Interviewer: The starting design is a 75-residue minibinder against a Bacteroidota protein, the type I restriction enzyme R protein N-terminal domain-containing protein.

The target sequence is MQPLNYPSYPFRFKNRENKIYIFDVIRKKFVVLQPEEWVRQHVVHNLISDKNYPKAHINVEKQLLINNLKKRYDVVVFNPNGSIQILVECKSPDIKIDQVVFDQIARYNLLLKAKYLMVTNGLDHFFCSMDFERERYSFLTDIPAYSPG

The starting binder is MTEKEKEFLEREKEKLKILKNYLKSMGDEAPDMKKVDEALEPLYKIEDLKEFKKKLKEAYKEIKELREERKRELQ

The two are predicted to dock like this:
């Protein structure tokens, strides 16, 4: 798989029927390794290993409701009170995140009232704090590490 | 500076265009774009990755303050 702009992580792989699988530590199962999945698994390990988010707060490919429409998000981190702390949108590394793509993702995700947004294709990472009351966002250099309490 | 580090800096500088366009699009809530440009201009001259990351964080803080200042002006 293509190297990403992330640290190396101790991934688990399995070969089955001429396909490579990668272990998802959140869903506790092997999933087919595809370019977007490669990015998603790096995000999960970054949140756990580098930013110390508890696994119990992290959901992968979670279905959420926006204006009565169902949408599946790549990674969602919840606060203990059930509110959304971080939303993550993952793209394959060969997909460029340009102005149009980024603006659409950011505006749409304001509706979920998450505190932080991450948009990444594994090579370019966008980090935002969301001000859902004003329907605005601000760029960050990274999302913060987990802080209990 | 390695070729990978040059590519990273160029990608980060490209993302600044996205930020500026977003700020301009805010209409009446947009901060003073001259001051935004002044905050961002020094970043384009930086060729050290560690220095770039440090100054980028400072620039983002300054832009946030400019936005809060504009918010107060509108009240």
């Amino acid at each position: 798989m293509q190297p990403l702009n992330y640290p190396s992580y101790p991934f688990r792989f399995k070969n089955r029927e001429n396909k490579i699988y990668i272990f998802d530590v959140i869903r506790k199962k092997f999933v087919v390794l595809q370019p977007e999945e490669w990015v998603r698994q790096h995000v999960v390990h970054n949140l756990i290993s580098d930013k110390n988010y508890p696994k119990a707060h992290i959901n992968v490919e979670k279905q959420l409701l926006i204006n009565n429409l169902k949408k599946r998000y790549d990674v969602v981190v919840f606060n203990p009170n059930g509110s959304i702390q971080i939303l993550v949108e993952c793209k394959s590394p060969d997909i460029k995140i340009d102005q149009v793509v980024f603006d659409q993702i950011a505006r749409y995700n304001l509706l979920l009232k998450a505190k932080y947004l991450m948009v990444t294709n594994g090579l370019d990472h966008f980090f935002c704090s969301m001000d859902f009351e004003r329907e605005r966002y601000s760029f960050l250099t990274d999302i913060p590490a987990y802080s209990p309490g | 500076m390695t070729e990978k580090e040059k590519e990273f800096l160029e990608r980060e500088k490209e993302k600044l265009k996205i930020l500026k366009n977003y700020l301009k699009s805010m209409g009446d809530e947009a901060p003073d774009m001259k001051k935004v440009d002044e905050a961002l201009e020094p970043l384009y001259k930086i060729e050290d990755l560690k220095e770039f990351k440090k100054k980028l964080k400072e620039a983002y803080k300054e832009i946030k303050e400019l936005r809060e200042e504009r918010k107060r002006e509108l009240q």

How does the binder sit?

Designer: On its first helix, R11 forms a salt bridge with target D124, K15 hydrogen-bonds to the backbone of target H125, and I18, L19 and Y22 cover the target's aromatic patch of F102, F126, Y137 and F139. Binder M26 and E29 lie by target R136. The third helix runs along the target from R134 to T141. These structures, and every effect on binding we discuss, are computed estimates, plausible but unmeasured.

Interviewer: Call the best design at any point the parent sequence. Is there any predicted binding penalty from the binder change R11K?

Designer: Yes, a large predicted penalty. Lysine still touches target D124, but the salt bridge is gone. Arginine's longer reach and broad guanidinium group probably engage that carboxylate in a way that positive charge alone cannot.

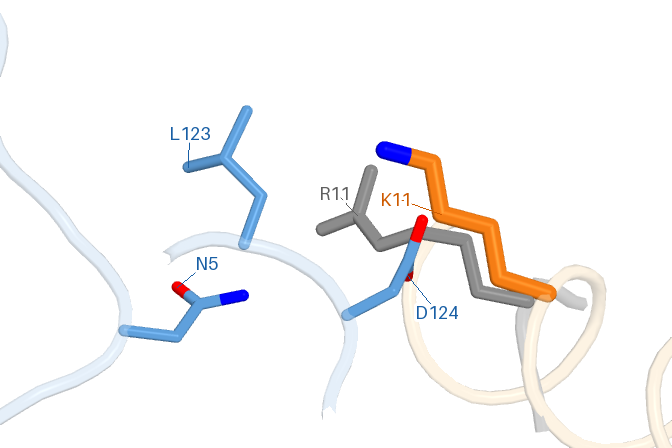
R11K near target N5, L123 and D124, with the old side chain gray, the new one orange and target residues blue. Each close-up shows one of several predicted models, with close polar atoms joined by dashes; the text goes by what most predictions agree on, which may be fewer bonds.

Interviewer: Is the R11N/I18K mutant expected to bind worse than the parent sequence?

Designer: Yes, it is predicted to be far worse, and it cannot be placed reliably on the target. It removes the arginine that pairs with target D124 and puts a charge where isoleucine meets target F102 and F126. Either change could be responsible.

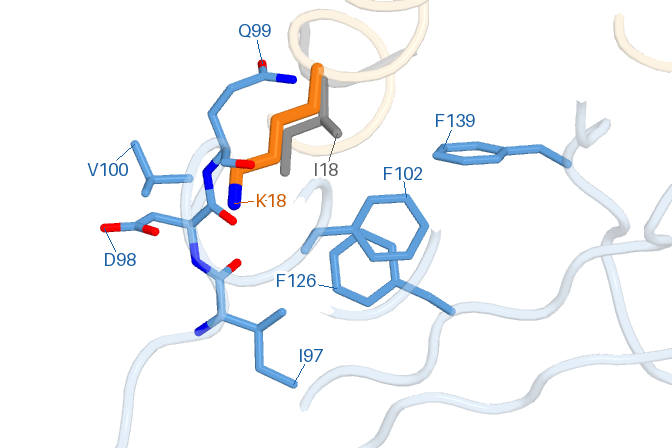
I18K overlaid on the earlier design's pose, with target Q99, F102 and F126.

Interviewer: Would L56S be expected to bind less well?

Designer: Yes, much weaker binding is predicted. In the parent sequence, L56 on the third helix rests against target T141. The mutant has no dependable pose, and that modest contact hardly explains so large an effect. A small polar serine might also loosen the binder's own helical packing.

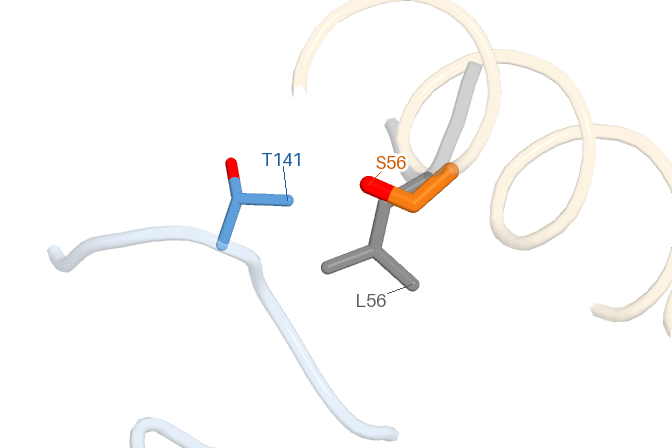
L56S overlaid on the earlier design's pose, beside target T141.

Interviewer: Any penalty from K15S/Y60I?

Designer: Yes, a severe one in the prediction, with the binding arrangement left uncertain. Binder K15 normally reaches target H125 and F126, while Y60 lies across target F139, L140 and T141. Both replacements are shorter and may fail to reach, but their effects cannot be separated here.

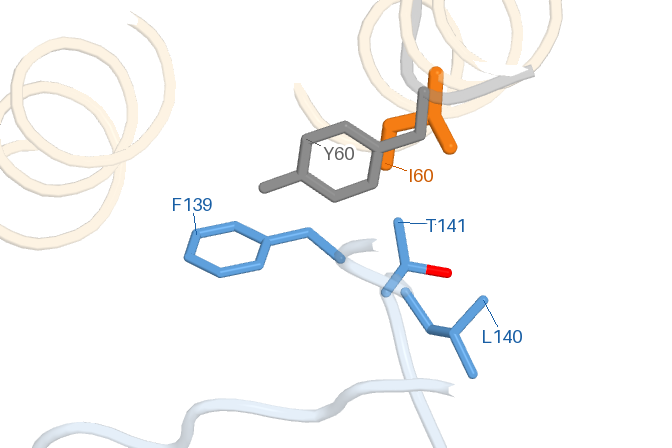
Y60I overlaid on the earlier design's pose, with target F139, L140 and T141.

Interviewer: Is K15V, on its own, predicted to bind worse?

Designer: Yes, it is expected to be far worse, again without a trustworthy pose. Lysine lays its carbon chain against target F126 and hydrogen-bonds to the backbone of target H125. Valine is short and has no polar tip, which suggests that this position needs more than hydrophobicity.

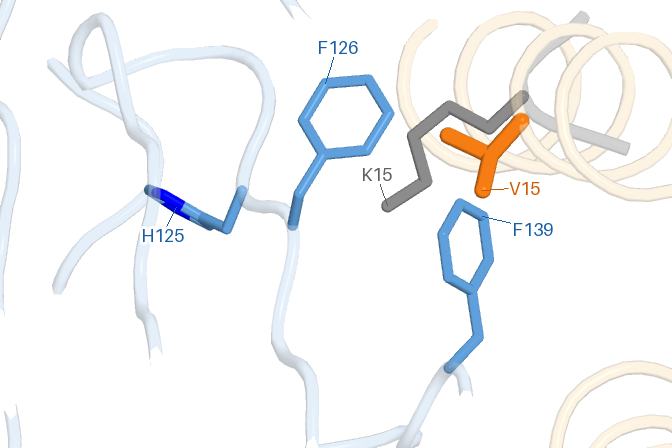
K15V overlaid on the earlier design's pose, with target H125, F126 and F139.

Interviewer: Would weaker binding be expected from Y60L?

Designer: Yes, weaker binding is predicted. Leucine keeps the contacts with target F139 and L140 but misses T141, and binder K57 loses touch with that threonine too. The tyrosine ring seems better sized to span this stretch.

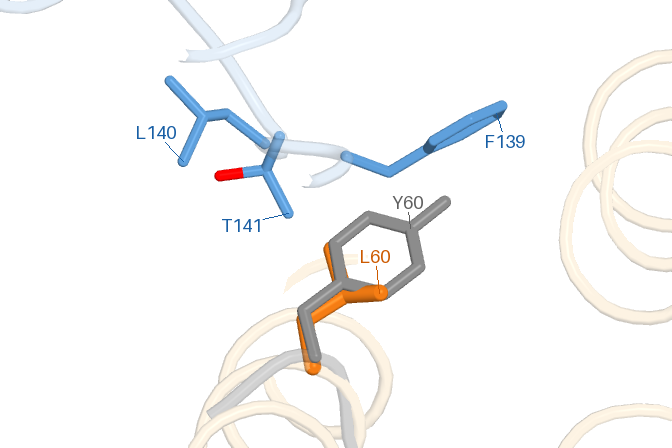
Y60L with target F139, L140 and T141.

Interviewer: Does I18V carry a penalty?

Designer: Yes, a computed penalty. Valine still meets target D98, Q99 and F126 and picks up F139, but loses F102 and the backbone hydrogen bond to Q99. Binder N21 also loses its hydrogen bond to that glutamine. Trimming one carbon apparently alters how this part of the helix seats.

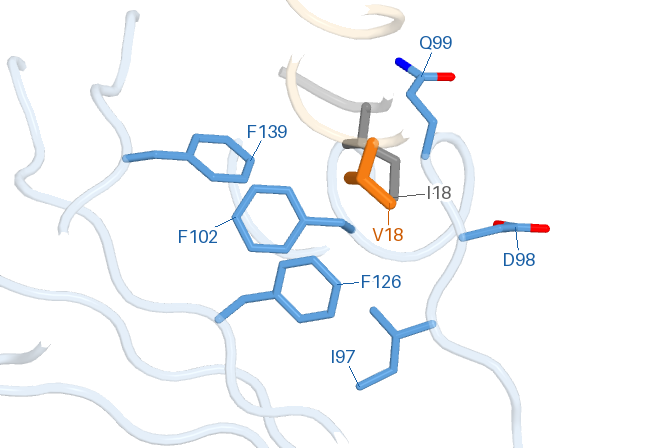
I18V among target D98, Q99, F102, F126 and F139.

Interviewer: Is M26E expected to bind worse than the parent sequence?

Designer: No, it is predicted to bind better. Methionine only leans on target R136, whereas glutamate keeps that contact and forms salt bridges with target R134 and R136. An acid plausibly suits this basic patch. Binder Y22 also gains contact with target F102 and F139, although binder E68 comes near the like-charged target D131. M26E is carried forward.

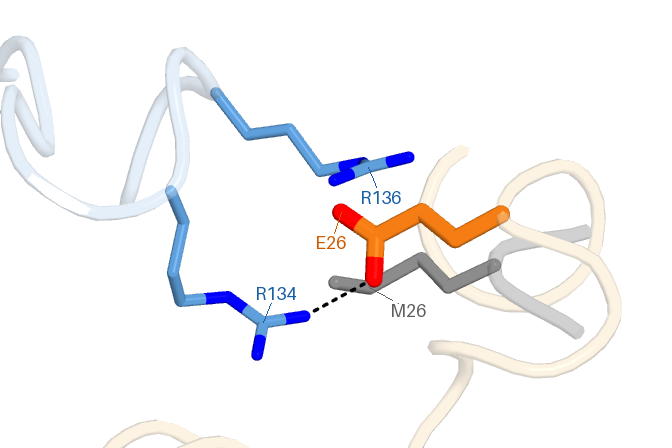
M26E beside target R134 and R136.

Interviewer: From that new parent sequence, would E26S be expected to bind less well?

Designer: Yes, weaker binding is predicted. Serine makes no lasting contact with the target, so the salt bridges to R134 and R136 disappear, and binder Y22 comes away from target F139. Polarity without length or charge appears insufficient.

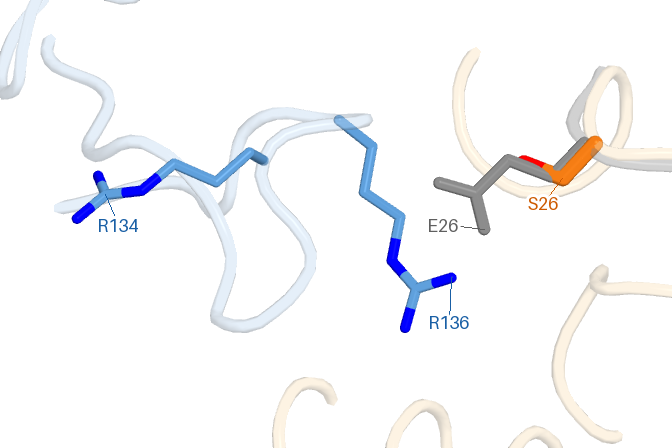
E26S beside target R134 and R136.

Interviewer: Any computed binding cost to L19V?

Designer: None; it is a predicted gain. In the current parent sequence, leucine touches target F102, F126 and F139, while valine touches only F139. Binder F8 also comes against target N5. The contacts do not clearly explain the gain, though a smaller residue may let the helix settle more comfortably. L19V joins the parent sequence.

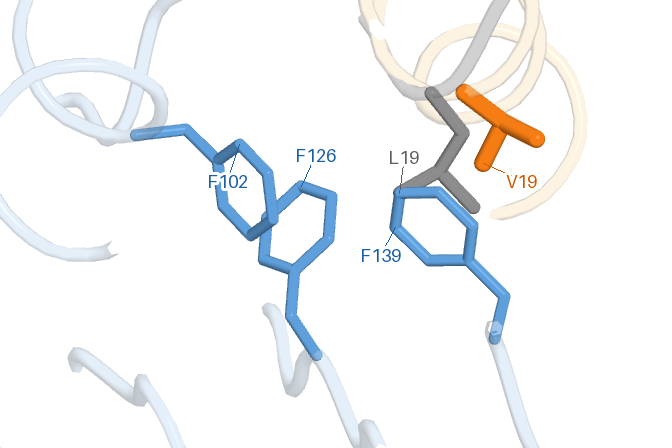
L19V with target F102, F126 and F139.

Interviewer: Is I18T/Y22L expected to bind worse?

Designer: Yes, far worse by prediction. Threonine keeps target D98 and F126 but gives up Q99 and F102. Leucine contacts target Q99, F102 and F139, but loses tyrosine's packing on Y137 and its hydrogen bond to that residue's backbone. Binder N21 no longer bonds to target Q99 either. Poorer coverage of the aromatic patch is a likely cause, with neither change singled out.

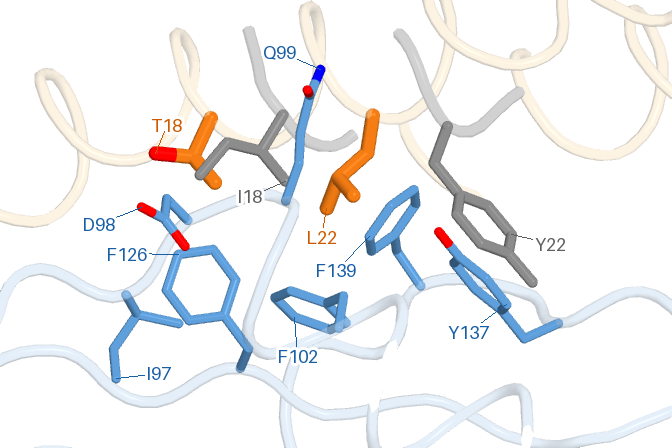
I18T and Y22L with target D98, Q99, F102, F126, Y137 and F139.

Interviewer: Would F8Q/R67Q be expected to bind less well?

Designer: No, better binding is predicted. Q8 hydrogen-bonds to target N5, where phenylalanine merely rests. Q67 keeps the hydrogen bonds to target S138 and the Y137 backbone, and drops arginine's contacts with target R134, including a close approach of positive charges. Binder E26 regains a salt bridge to R134 that the parent's model lacks, and binder L23 and K64 meet target F139 and S138, respectively, though Y22 loses its hydrogen bond. Better polar matching may explain the result, but the credit belongs to the pair, and both are kept.

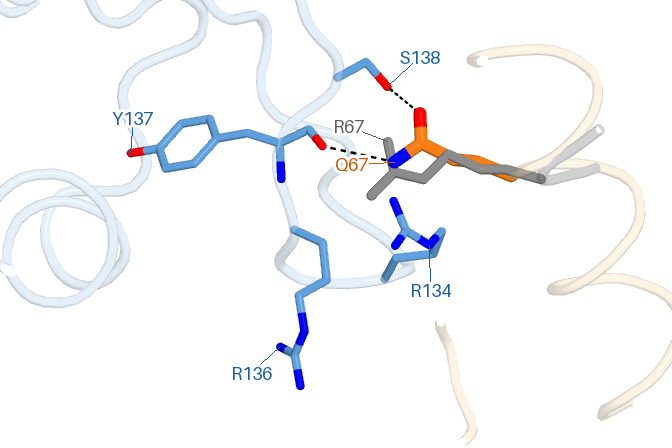
R67Q with target R134, R136, Y137 and S138.

Interviewer: Is there a penalty for R11Y/Y22M?

Designer: Yes, a heavy predicted one, and the mutant's position on the target is unresolved. Tyrosine cannot replace R11's salt bridge to target D124, and methionine lacks the ring that Y22 sets against target F102, Y137 and F139. Either loss might matter.

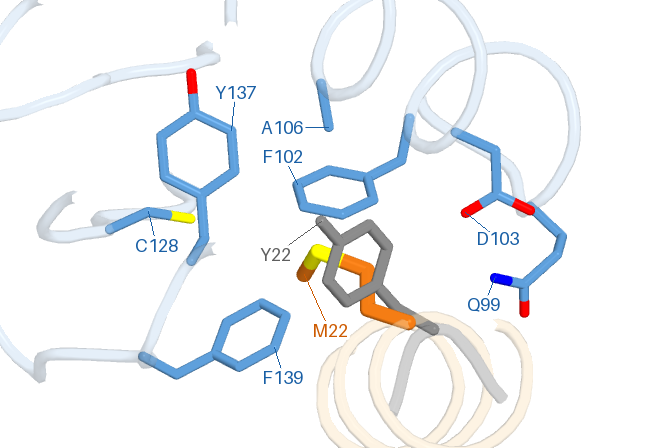
Y22M overlaid on the earlier design's pose, with target F102, Y137 and F139.

Interviewer: Is E26L/Q67R predicted to bind worse than the parent sequence?

Designer: Yes, it is modelled as worse. Leucine touches target R136 but cannot pair with R134. Arginine makes the same hydrogen bonds as Q67 while bringing positive charge back near that basic patch. Binder Y22 and L23 also lose contact with target F102 and F139, respectively. A poorer charge match is a reasonable reading of the pair.

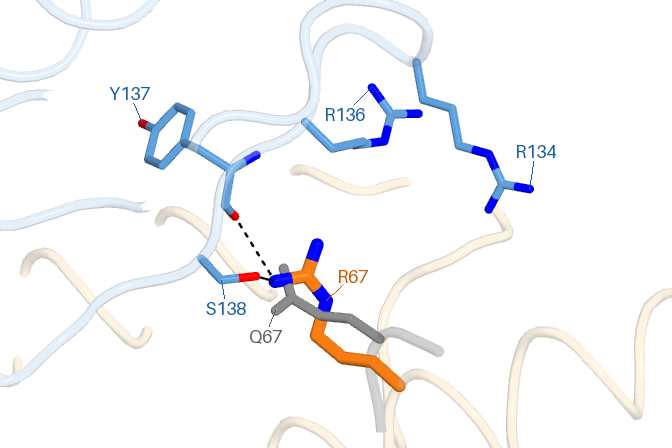
Q67R with target R134, R136, Y137 and S138.

Interviewer: Would weaker binding be expected from E26Q/K71E?

Designer: No, comparable binding is predicted. Q26 loses the salt bridge to target R134 and only grazes R136, and binder E29 loses its bridge to R136. Meanwhile E71 pairs with both arginines, giving up lysine's bridges to target D131 and E133 and sitting near the negative D131. The acid at 71 may stand in for the one at 26. The parent sequence stays unchanged.

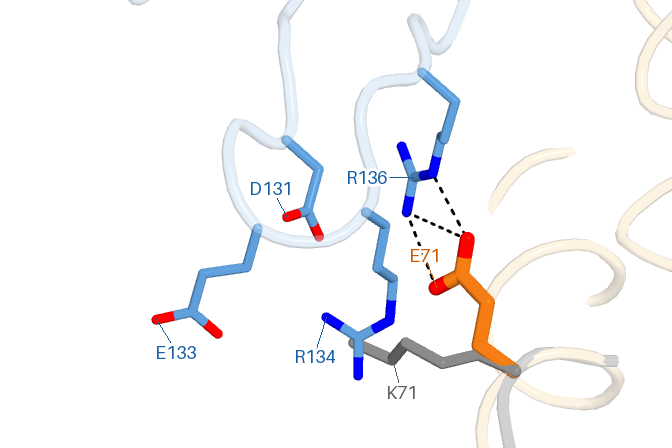
K71E among target D131, E133, R134 and R136.

Interviewer: Any penalty from R11K in the present parent sequence?

Designer: Yes, once more a large predicted penalty. Lysine stays against target D124 but loses the salt bridge and the contact with target L123, and binder I18 loses its backbone hydrogen bond to target Q99. The same result in two backgrounds suggests a specific preference for arginine.

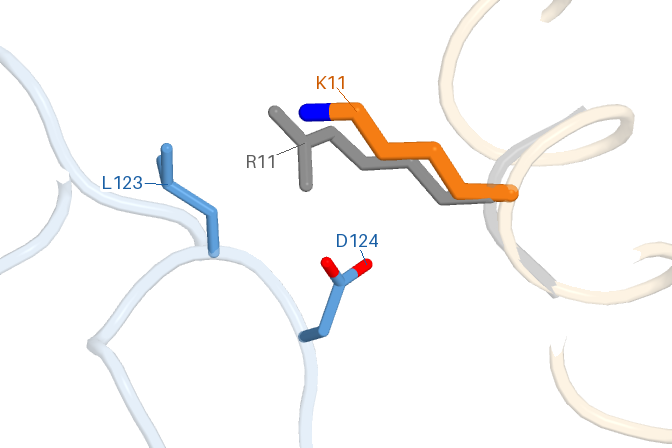
R11K beside target L123 and D124.

Interviewer: Is K17G expected to bind worse?

Designer: No, it is predicted to bind about the same. Lysine and glycine alike only brush target Q99, so there is little contact to lose. Glycine can destabilize a helix, but no cost shows here. The change is not adopted.

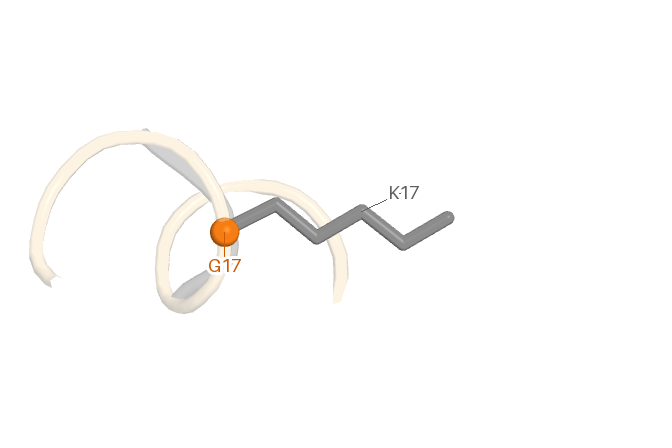
K17G, with no target residue close enough to be drawn.

Interviewer: Would K57S be predicted to bind less well?

Designer: No, similar binding is expected. Lysine rests on target T141 and serine scarcely reaches it, so that contact seems dispensable. The parent sequence keeps K57.

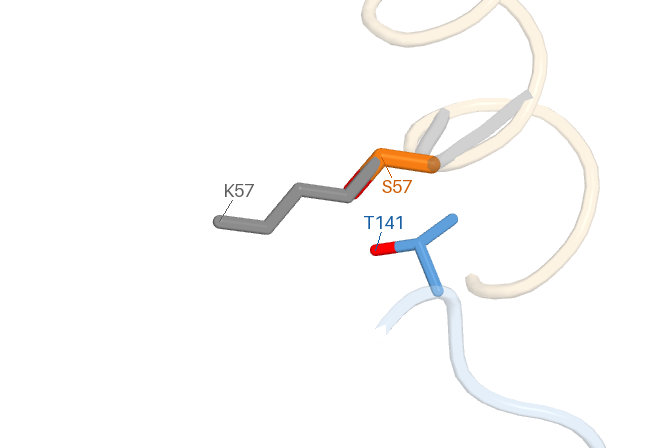
K57S beside target T141.

Interviewer: Any computed binding penalty from I18M?

Designer: Yes, a penalty is predicted. Methionine retains contact with target D98, Q99, F102 and F126 and adds I97, but the backbone hydrogen bond to Q99 goes, while binder Y22 regains its bond to target Y137. Isoleucine's compact, branched shape may fit better than a longer, flexible chain. The parent sequence keeps I18.

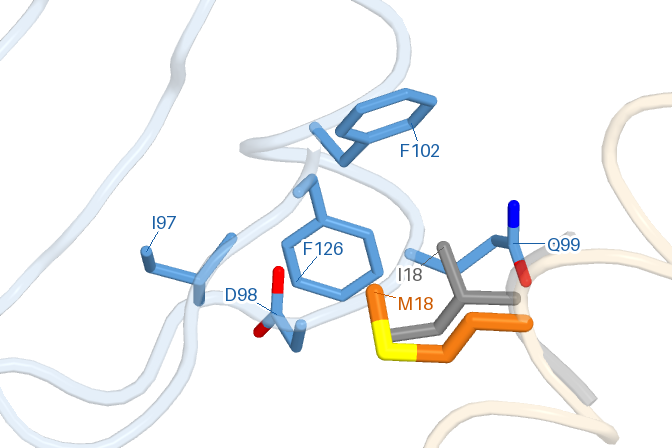
I18M among target I97, D98, Q99, F102 and F126.

Interviewer: Which design comes out best overall?

Designer: The one carrying F8Q/L19V/M26E/R67Q. It is predicted to bind far better than the starting design, and its interface is modelled with confidence.

Its sequence is MTEKEKEQLEREKEKLKIVKNYLKSEGDEAPDMKKVDEALEPLYKIEDLKEFKKKLKEAYKEIKELQEERKRELQ

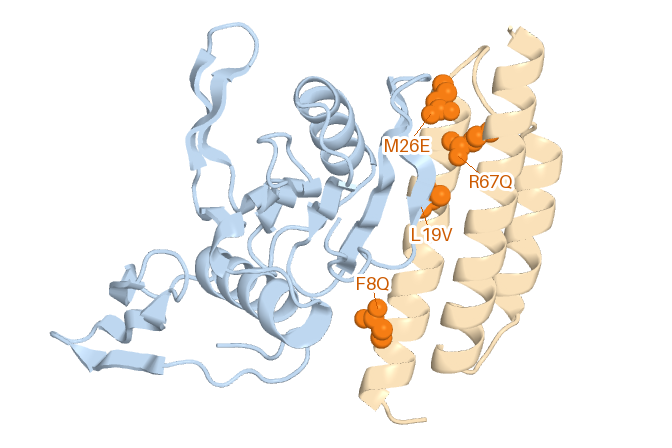
The final complex, with the target pale blue, the binder pale orange and side chains that differ from the start as orange spheres.

Interviewer: What does this target want from a binder?

Designer: On the binder's first helix, the predictions favor arginine at 11 for target D124, lysine at 15 for target H125 and F126, and isoleucine at 18 against target Q99, F102 and F126. Valine is preferred to leucine at 19. Tyrosine at 22 covers the aromatic patch, although its replacements appear only alongside other changes.

On the third helix, they favor leucine at 56 and a broad tyrosine at 60 across target F139 to T141. Glutamines at 8 and 67 are favored as a pair, offering neutral hydrogen bonds to target N5 and to Y137 and S138, respectively. Target R134 and R136 call for a nearby acid, supplied by glutamate at 26 or perhaps at 71. Binder positions 17 and 57 tolerate the smaller residues tried.

The predictions argue against treating lysine as equivalent to arginine at 11, resizing the isoleucine at 18, shortening the side chains at 15, 56 or 60, and removing the acid at 26 without giving the target's arginines another partner.